Designing a minibinder for peptide methionine sulfoxide reductase

The target is peptide methionine sulfoxide reductase from Roseobacteraceae, possibly a single domain of it.

Target sequence: MAAFQALPAGTHIGKYQGARYVFSKTSFANGKSWKLVAEQLDGPDYISLNLYALQDRTVIRPCEMSLSKVCDFILGLRPEPEDQ

Starting minibinder sequence: SPNNDLARDIADLLRGIVNDPTMSADHQLNVAKDLVEILGEVPNVDPAIVQAFIEVAKEFERRLIARGATPAQLRRVRRILRQARRVLRRVSQ

All structures and changes in binding described here are computed predictions, and none has been checked by experiment.

Round 1. What happens when the starting binder, our initial reference, takes L13A in helix 1 and H27F, I38V and E41L in helix 2?

Result: The modelled interface deteriorates sharply, and the binder cannot be placed reliably. In the reference, L13 lies against target K32, Y52 and L54, H27 against F28 and K35, and I38 against Y52, L54, V59 and R61. E41 has no stable contact. Shrinking both L13 and I38 plausibly strips away hydrophobic packing, though the four substitutions cannot be separated.

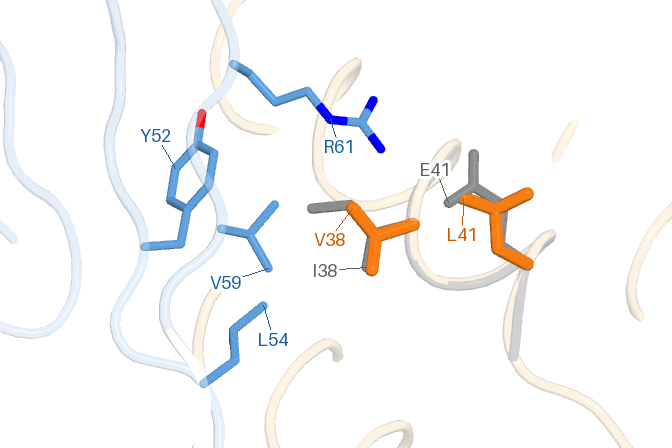
I38V and E41L, overlaid on the reference pose near target Y52, L54, V59 and R61, with old side chains gray, new ones orange and target residues blue. These views use one predicted model apiece and draw its polar contacts as dashes; some don't hold up in repeat predictions, and the text doesn't count them.

Round 2. How does the binder fare with D5E, D20T, D34F and E41K?

Result: The predicted loss is large, with no trustworthy pose. In the reference, binder D5 touches target Q55, and D20, in a loop, hydrogen bonds to the backbone of target A29. D34, on helix 2, hydrogen bonds to target Y52 and rests against R61. Phenylalanine cannot make that bond, which may contribute to the loss.

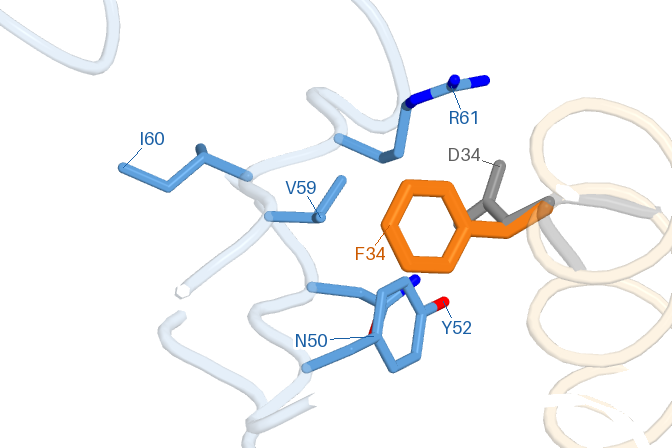
D34F, overlaid on the reference pose near target N50, Y52 and R61.

Round 3. What do two tryptophans, L6W in helix 1 and D34W in helix 2, do?

Result: The predicted effect is strongly negative, and the binding pose is uncertain. Binder L6 normally sits against target L54 and R57, while D34 fits beside Y52 and R61. A bulky indole ring could crowd either site, and at position 34 it also replaces a hydrogen-bonding carboxylate.

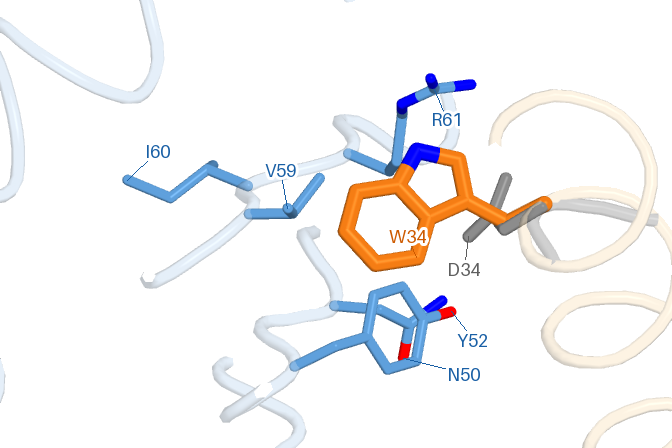
D34W, overlaid on the reference pose near target N50, Y52 and R61.

Round 4. What comes of D9A in helix 1, N30D in helix 2, and M23I and V42L in loops?

Result: The modelled interface improves, and this design becomes the reference. Binder D9 had a salt bridge with target K32, a hydrogen bond to the Q55 backbone, and packing with L54 and Q55. Alanine keeps only the Q55 packing. Binder I23 meets target F28 as methionine did, D30 newly grazes N50 and Y52, and position 42 still has no stable contact.

Elsewhere, binder D34 gains a hydrogen bond to target N50, while D20 loses its bond to A29. A smaller residue at position 9 may let the helices settle better, but no single substitution can take the credit.

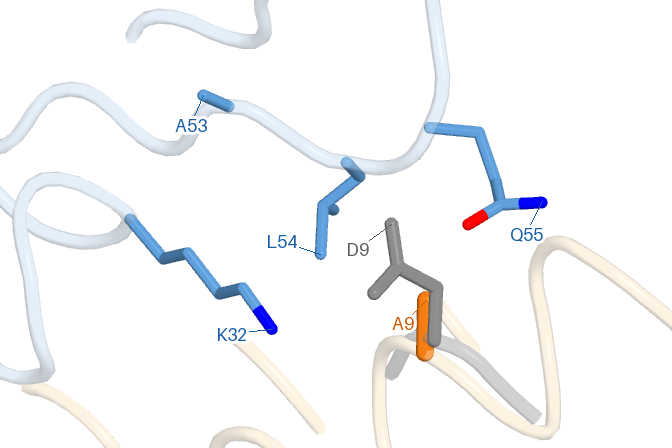
D9A beside target K32, A53, L54 and Q55.

Round 5. How does the binder's loop between helices 1 and 2 respond to I23Q and S24A?

Result: There is a large predicted loss. Glutamine still touches target F28, and position 24 has no stable contact in either form, so the contacts alone do not explain it. A polar amide may suit the aromatic ring less well than isoleucine does, or losing the serine may unsettle the start of helix 2.

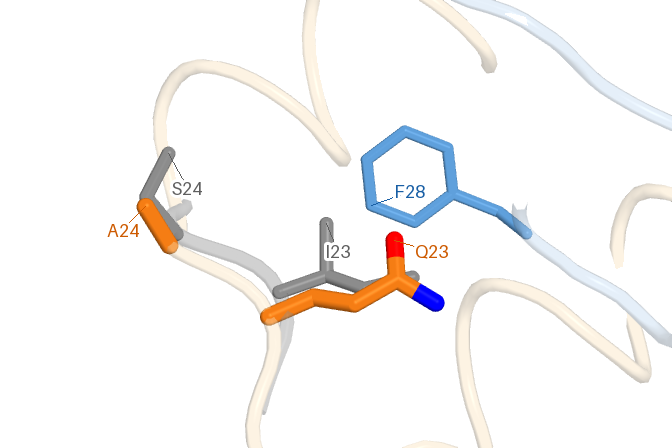
I23Q and S24A near target F28.

Round 6. What is the effect of D5K and L6V in helix 1, together with E37T and E41D in helix 2?

Result: The predicted effect is about neutral, so the reference stays. Binder K5 still touches target Q55, while V6 keeps L54 but loses R57. E37 and E41 both give up salt bridges with target R61, although T37 remains against it. Possibly in compensation, binder N3 gains a hydrogen bond to R57, I38 gains contact with Y52, and A9 shifts from Q55 to L54. Those two salt bridges appear dispensable in this combination.

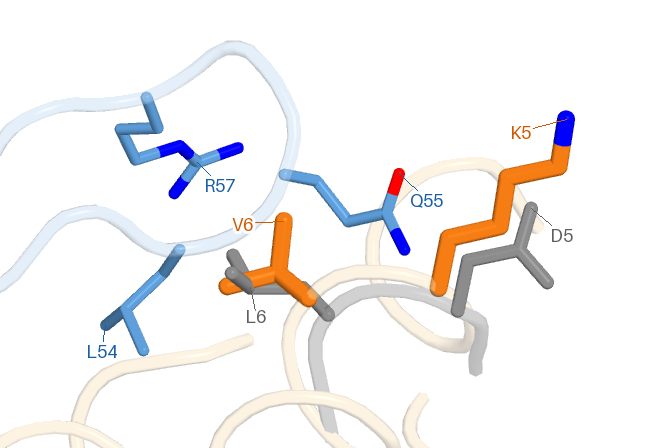
L6V and D5K beside target L54, Q55 and R57.

Round 7. Where do L13N, D30K, E37L and E41D take the design?

Result: They bring a steep predicted loss and no dependable pose. The reference's L13 packs against target K32 and Y52, D30 skims N50 and Y52, and E37 and E41 pair with R61. Since round 6 tolerated losing both pairings, suspicion falls more on the polar asparagine replacing L13, or on the charge reversal at position 30.

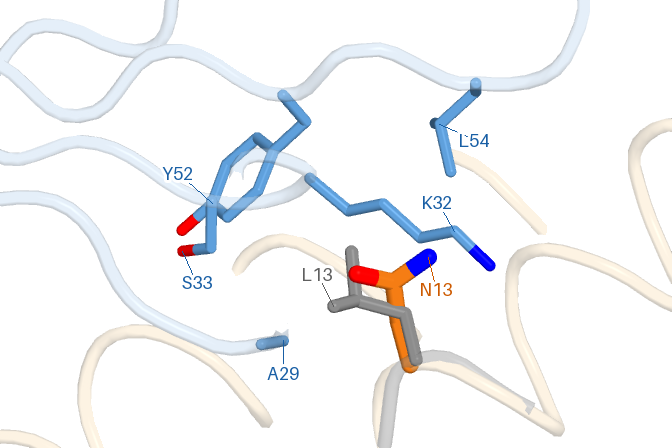
L13N, overlaid on the reference pose near target K32, Y52 and L54.

Round 8. What follows from D30R, V31A, D34N and E37K, all on helix 2?

Result: The modelled interface deteriorates badly, leaving the binder without a clear placement. In the reference, binder D30 and V31 adjoin target Y52, D34 hydrogen bonds to N50 and Y52, and both D34 and E37 form salt bridges with R61. The substitutions remove three negative charges and add two positive ones, probably a poor match for that arginine. Alanine also offers Y52 less surface than valine.

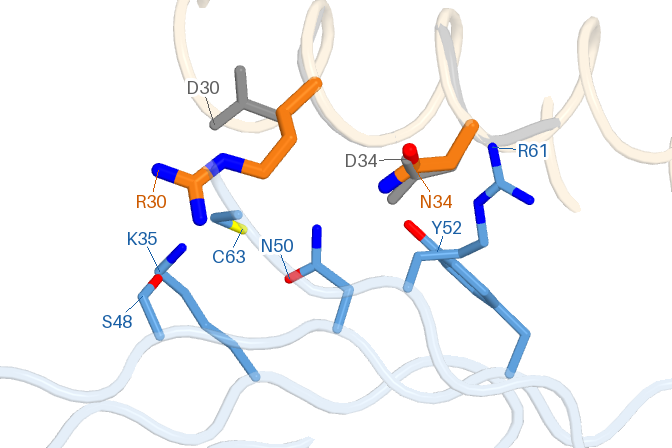
D34N and D30R, overlaid on the reference pose near target K35, N50, Y52 and R61.

Round 9. How do L35I and E37H on helix 2 compare with the reference?

Result: The predicted effect is strongly negative. Binder L35 only brushes target Y52, and isoleucine makes fuller contact. H37 trades the salt bridge with target R61 for a hydrogen bond and packing, and binder E41 loses its bridge too. Given round 6, the lost bridges are an incomplete explanation. Isoleucine branches close to the backbone and may fit this helix less well.

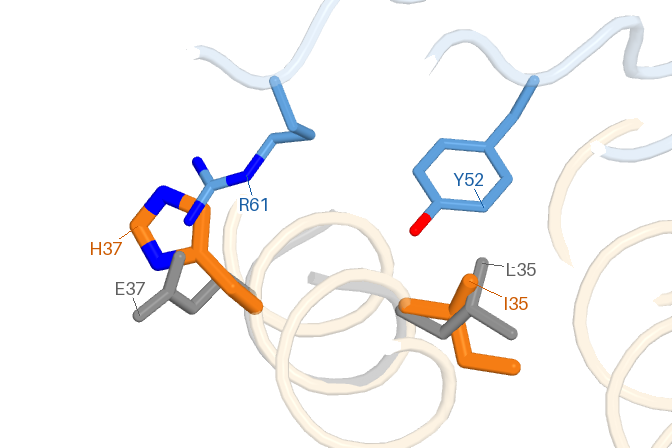
E37H and L35I beside target Y52 and R61.

Round 10. What happens with L6A in helix 1 and I80T in helix 4?

Result: This is a predicted gain, and both substitutions join the reference. Binder A6 lets go of target L54 but still touches R57. That arginine now hydrogen bonds to binder N3 and the backbone of P2, while A9 moves from target Q55 onto L54.

The smaller side chain may let the start of helix 1 approach R57, and the N3 bond also appeared with L6V in round 6. Position 80 has no stable target contact, though an indirect contribution remains possible.

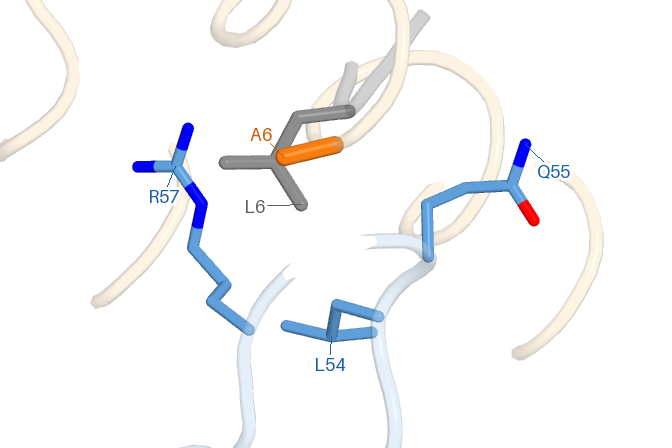
L6A beside target L54, Q55 and R57.

Round 11. What do A6S and I17T in helix 1 do alongside H27I and D34G in helix 2?

Result: The modelled interface deteriorates greatly, and no reliable pose emerges. The reference's A6 touches target R57, while I17 and H27 both lie against F28. Threonine gives that ring a smaller, more polar partner. Glycine removes the side chain with which D34 holds target N50, Y52 and R61, and it tends to weaken helices. Any of these could matter.

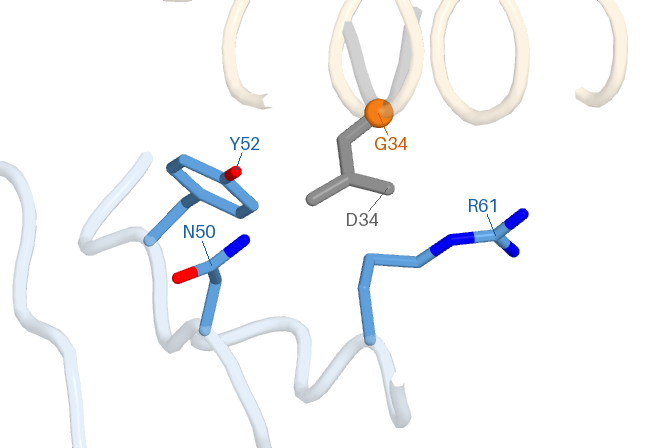
D34G, overlaid on the reference pose near target N50, Y52 and R61.

Round 12. How does helix 1 take P2Y, D5N, A9S and L13R?

Result: A large predicted loss follows. Binder Y2 lacks proline's backbone bond to target R57, and N5 only skims Q55 and D56. S9 keeps L54 and adds a bond to the Q55 backbone. R13 hydrogen bonds to target S33 and the backbones of K32 and A53, but abandons leucine's packing on Y52. Binder V31 gains target F28, while I38 loses L54. The new polar contacts apparently fail to repay the lost packing and R57 bond.

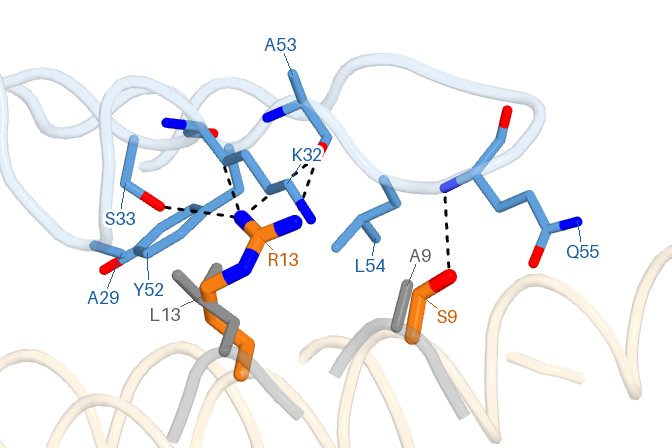
L13R and A9S near target K32, S33, Y52, A53, L54 and Q55.

Round 13. What about A11V in helix 1 and R63L in helix 3?

Result: The modelled interface is essentially unchanged, and the reference stands. Neither binder position makes stable contact with the target before or after, so the added hydrophobic surface presumably has no partner there.

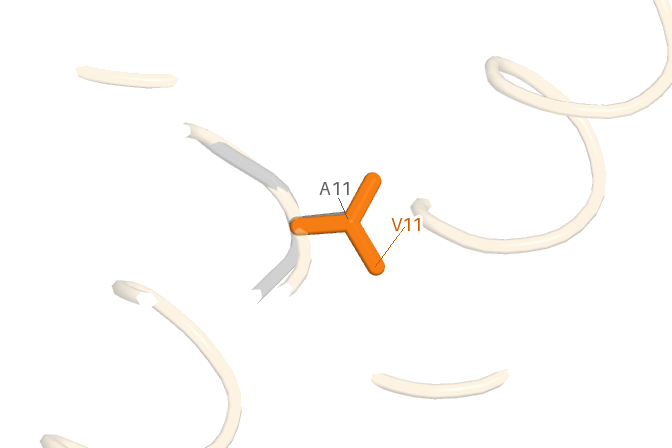
A11V, with no target residue near enough to show.

Round 14. Do V50A in the binder's helix 3 and R79K in helix 4 make a difference?

Result: There is no clear predicted gain or loss, and neither is kept. Both positions stay out of the interface, and lysine preserves arginine's charge, which fits the flat outcome.

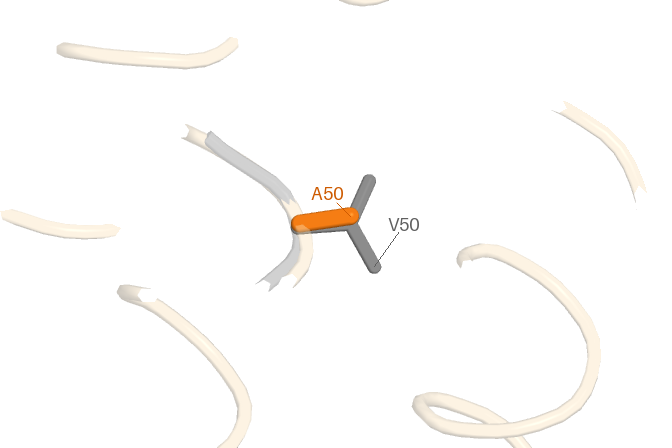
V50A, with no target residue within range.

Round 15. What if R79K is paired with A52G in the binder's helix 3?

Result: The predicted effect is roughly neutral, so the reference remains. Neither position engages the target. The backbone bond from binder P2 to target R57 disappears, suggesting that this bond is not essential by itself.

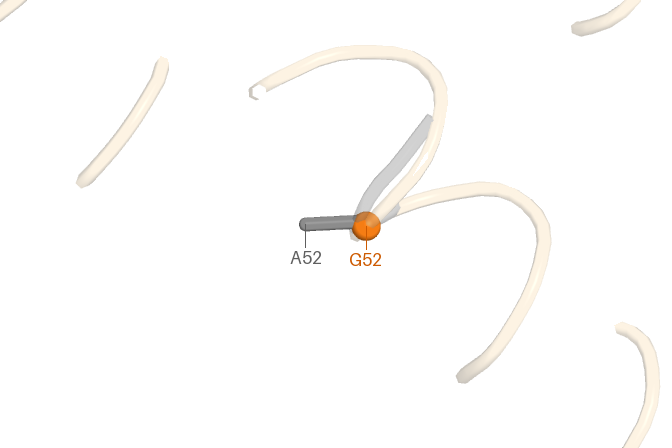
A52G, with no target residue close by.

Round 16. What is the outcome of N3Q in helix 1 with V31S, D34L and E41R in helix 2?

Result: The predicted loss is severe, and the pose cannot be trusted. In the reference, binder N3 bonds to target R57, V31 lies against Y52, and D34 and E41 pair with R61. Serine offers less packing, leucine cannot reproduce aspartate's polar bonds, and an arginine at position 41 may repel R61.

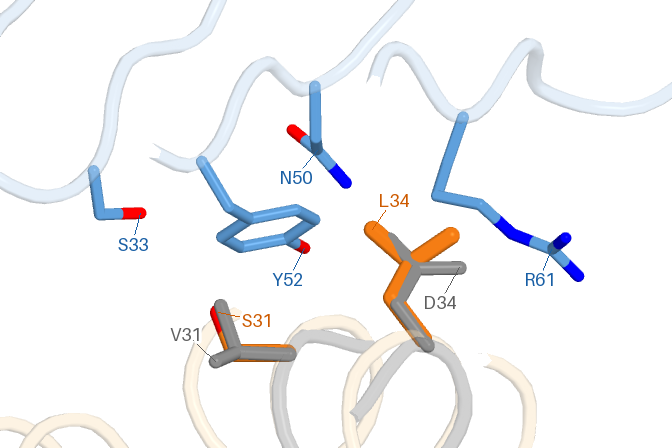
D34L and V31S, overlaid on the reference pose near target S33, N50, Y52 and R61.

Round 17. How does the binder respond to A9G in helix 1 and L35I in helix 2?

Result: The modelled interface deteriorates markedly. Binder position 9 loses target L54, and position 35 loses Y52. I38 also comes away from L54, although I10 gains Y52. Alanine's methyl group may support both the packing and the helix, but L35I was also part of the loss in round 9, so either substitution could be responsible.

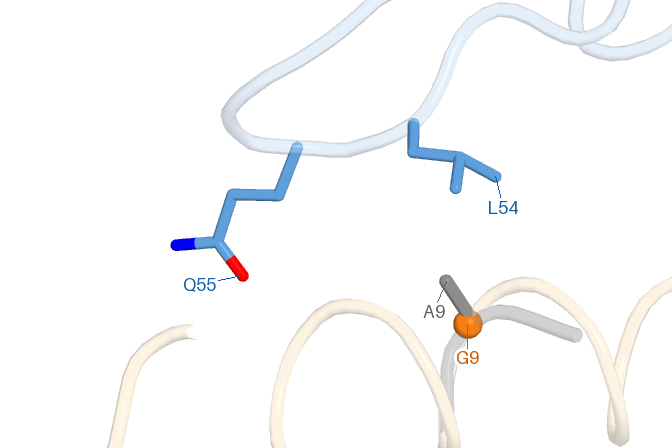
A9G beside target L54 and Q55.

The best design overall comes from round 10 and carries L6A, D9A, M23I, N30D, V42L and I80T. Its interface is modelled with confidence, and its predicted gain over the start is large.

Final minibinder sequence: SPNNDAARAIADLLRGIVNDPTISADHQLDVAKDLVEILGELPNVDPAIVQAFIEVAKEFERRLIARGATPAQLRRVRRTLRQARRVLRRVSQ

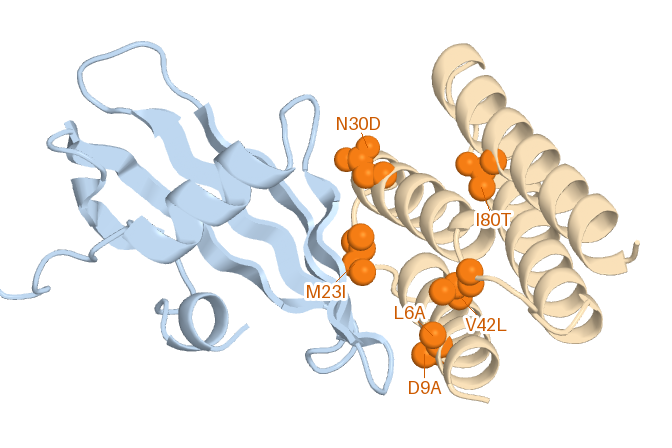
The final complex, with the target pale blue, the binder pale orange and side chains that differ from the start as orange spheres.

What does this target want from a binder? The predictions favor hydrophobic side chains over its exposed strands: binder I10, L13, V31, L35 and I38 around target Y52 and L54, and I17 and I23, joined by H27, against target F28. They also favor alanine at binder positions 6 and 9, with N3 bonding to target R57.

The main polar anchor appears to be binder D34, which reaches target N50, Y52 and R61. Every variant replacing it suffers a large predicted loss, although always alongside other substitutions. Binder E37 and E41 complement R61 but seem more negotiable, and the tested changes away from the interface mostly matter little.

With the same caution about combined substitutions, the predictions argue against small or polar replacements for binder L13 and V31, glutamine at 23, isoleucine at 35, glycine at 9, and positive charge on helix 2 facing target R61.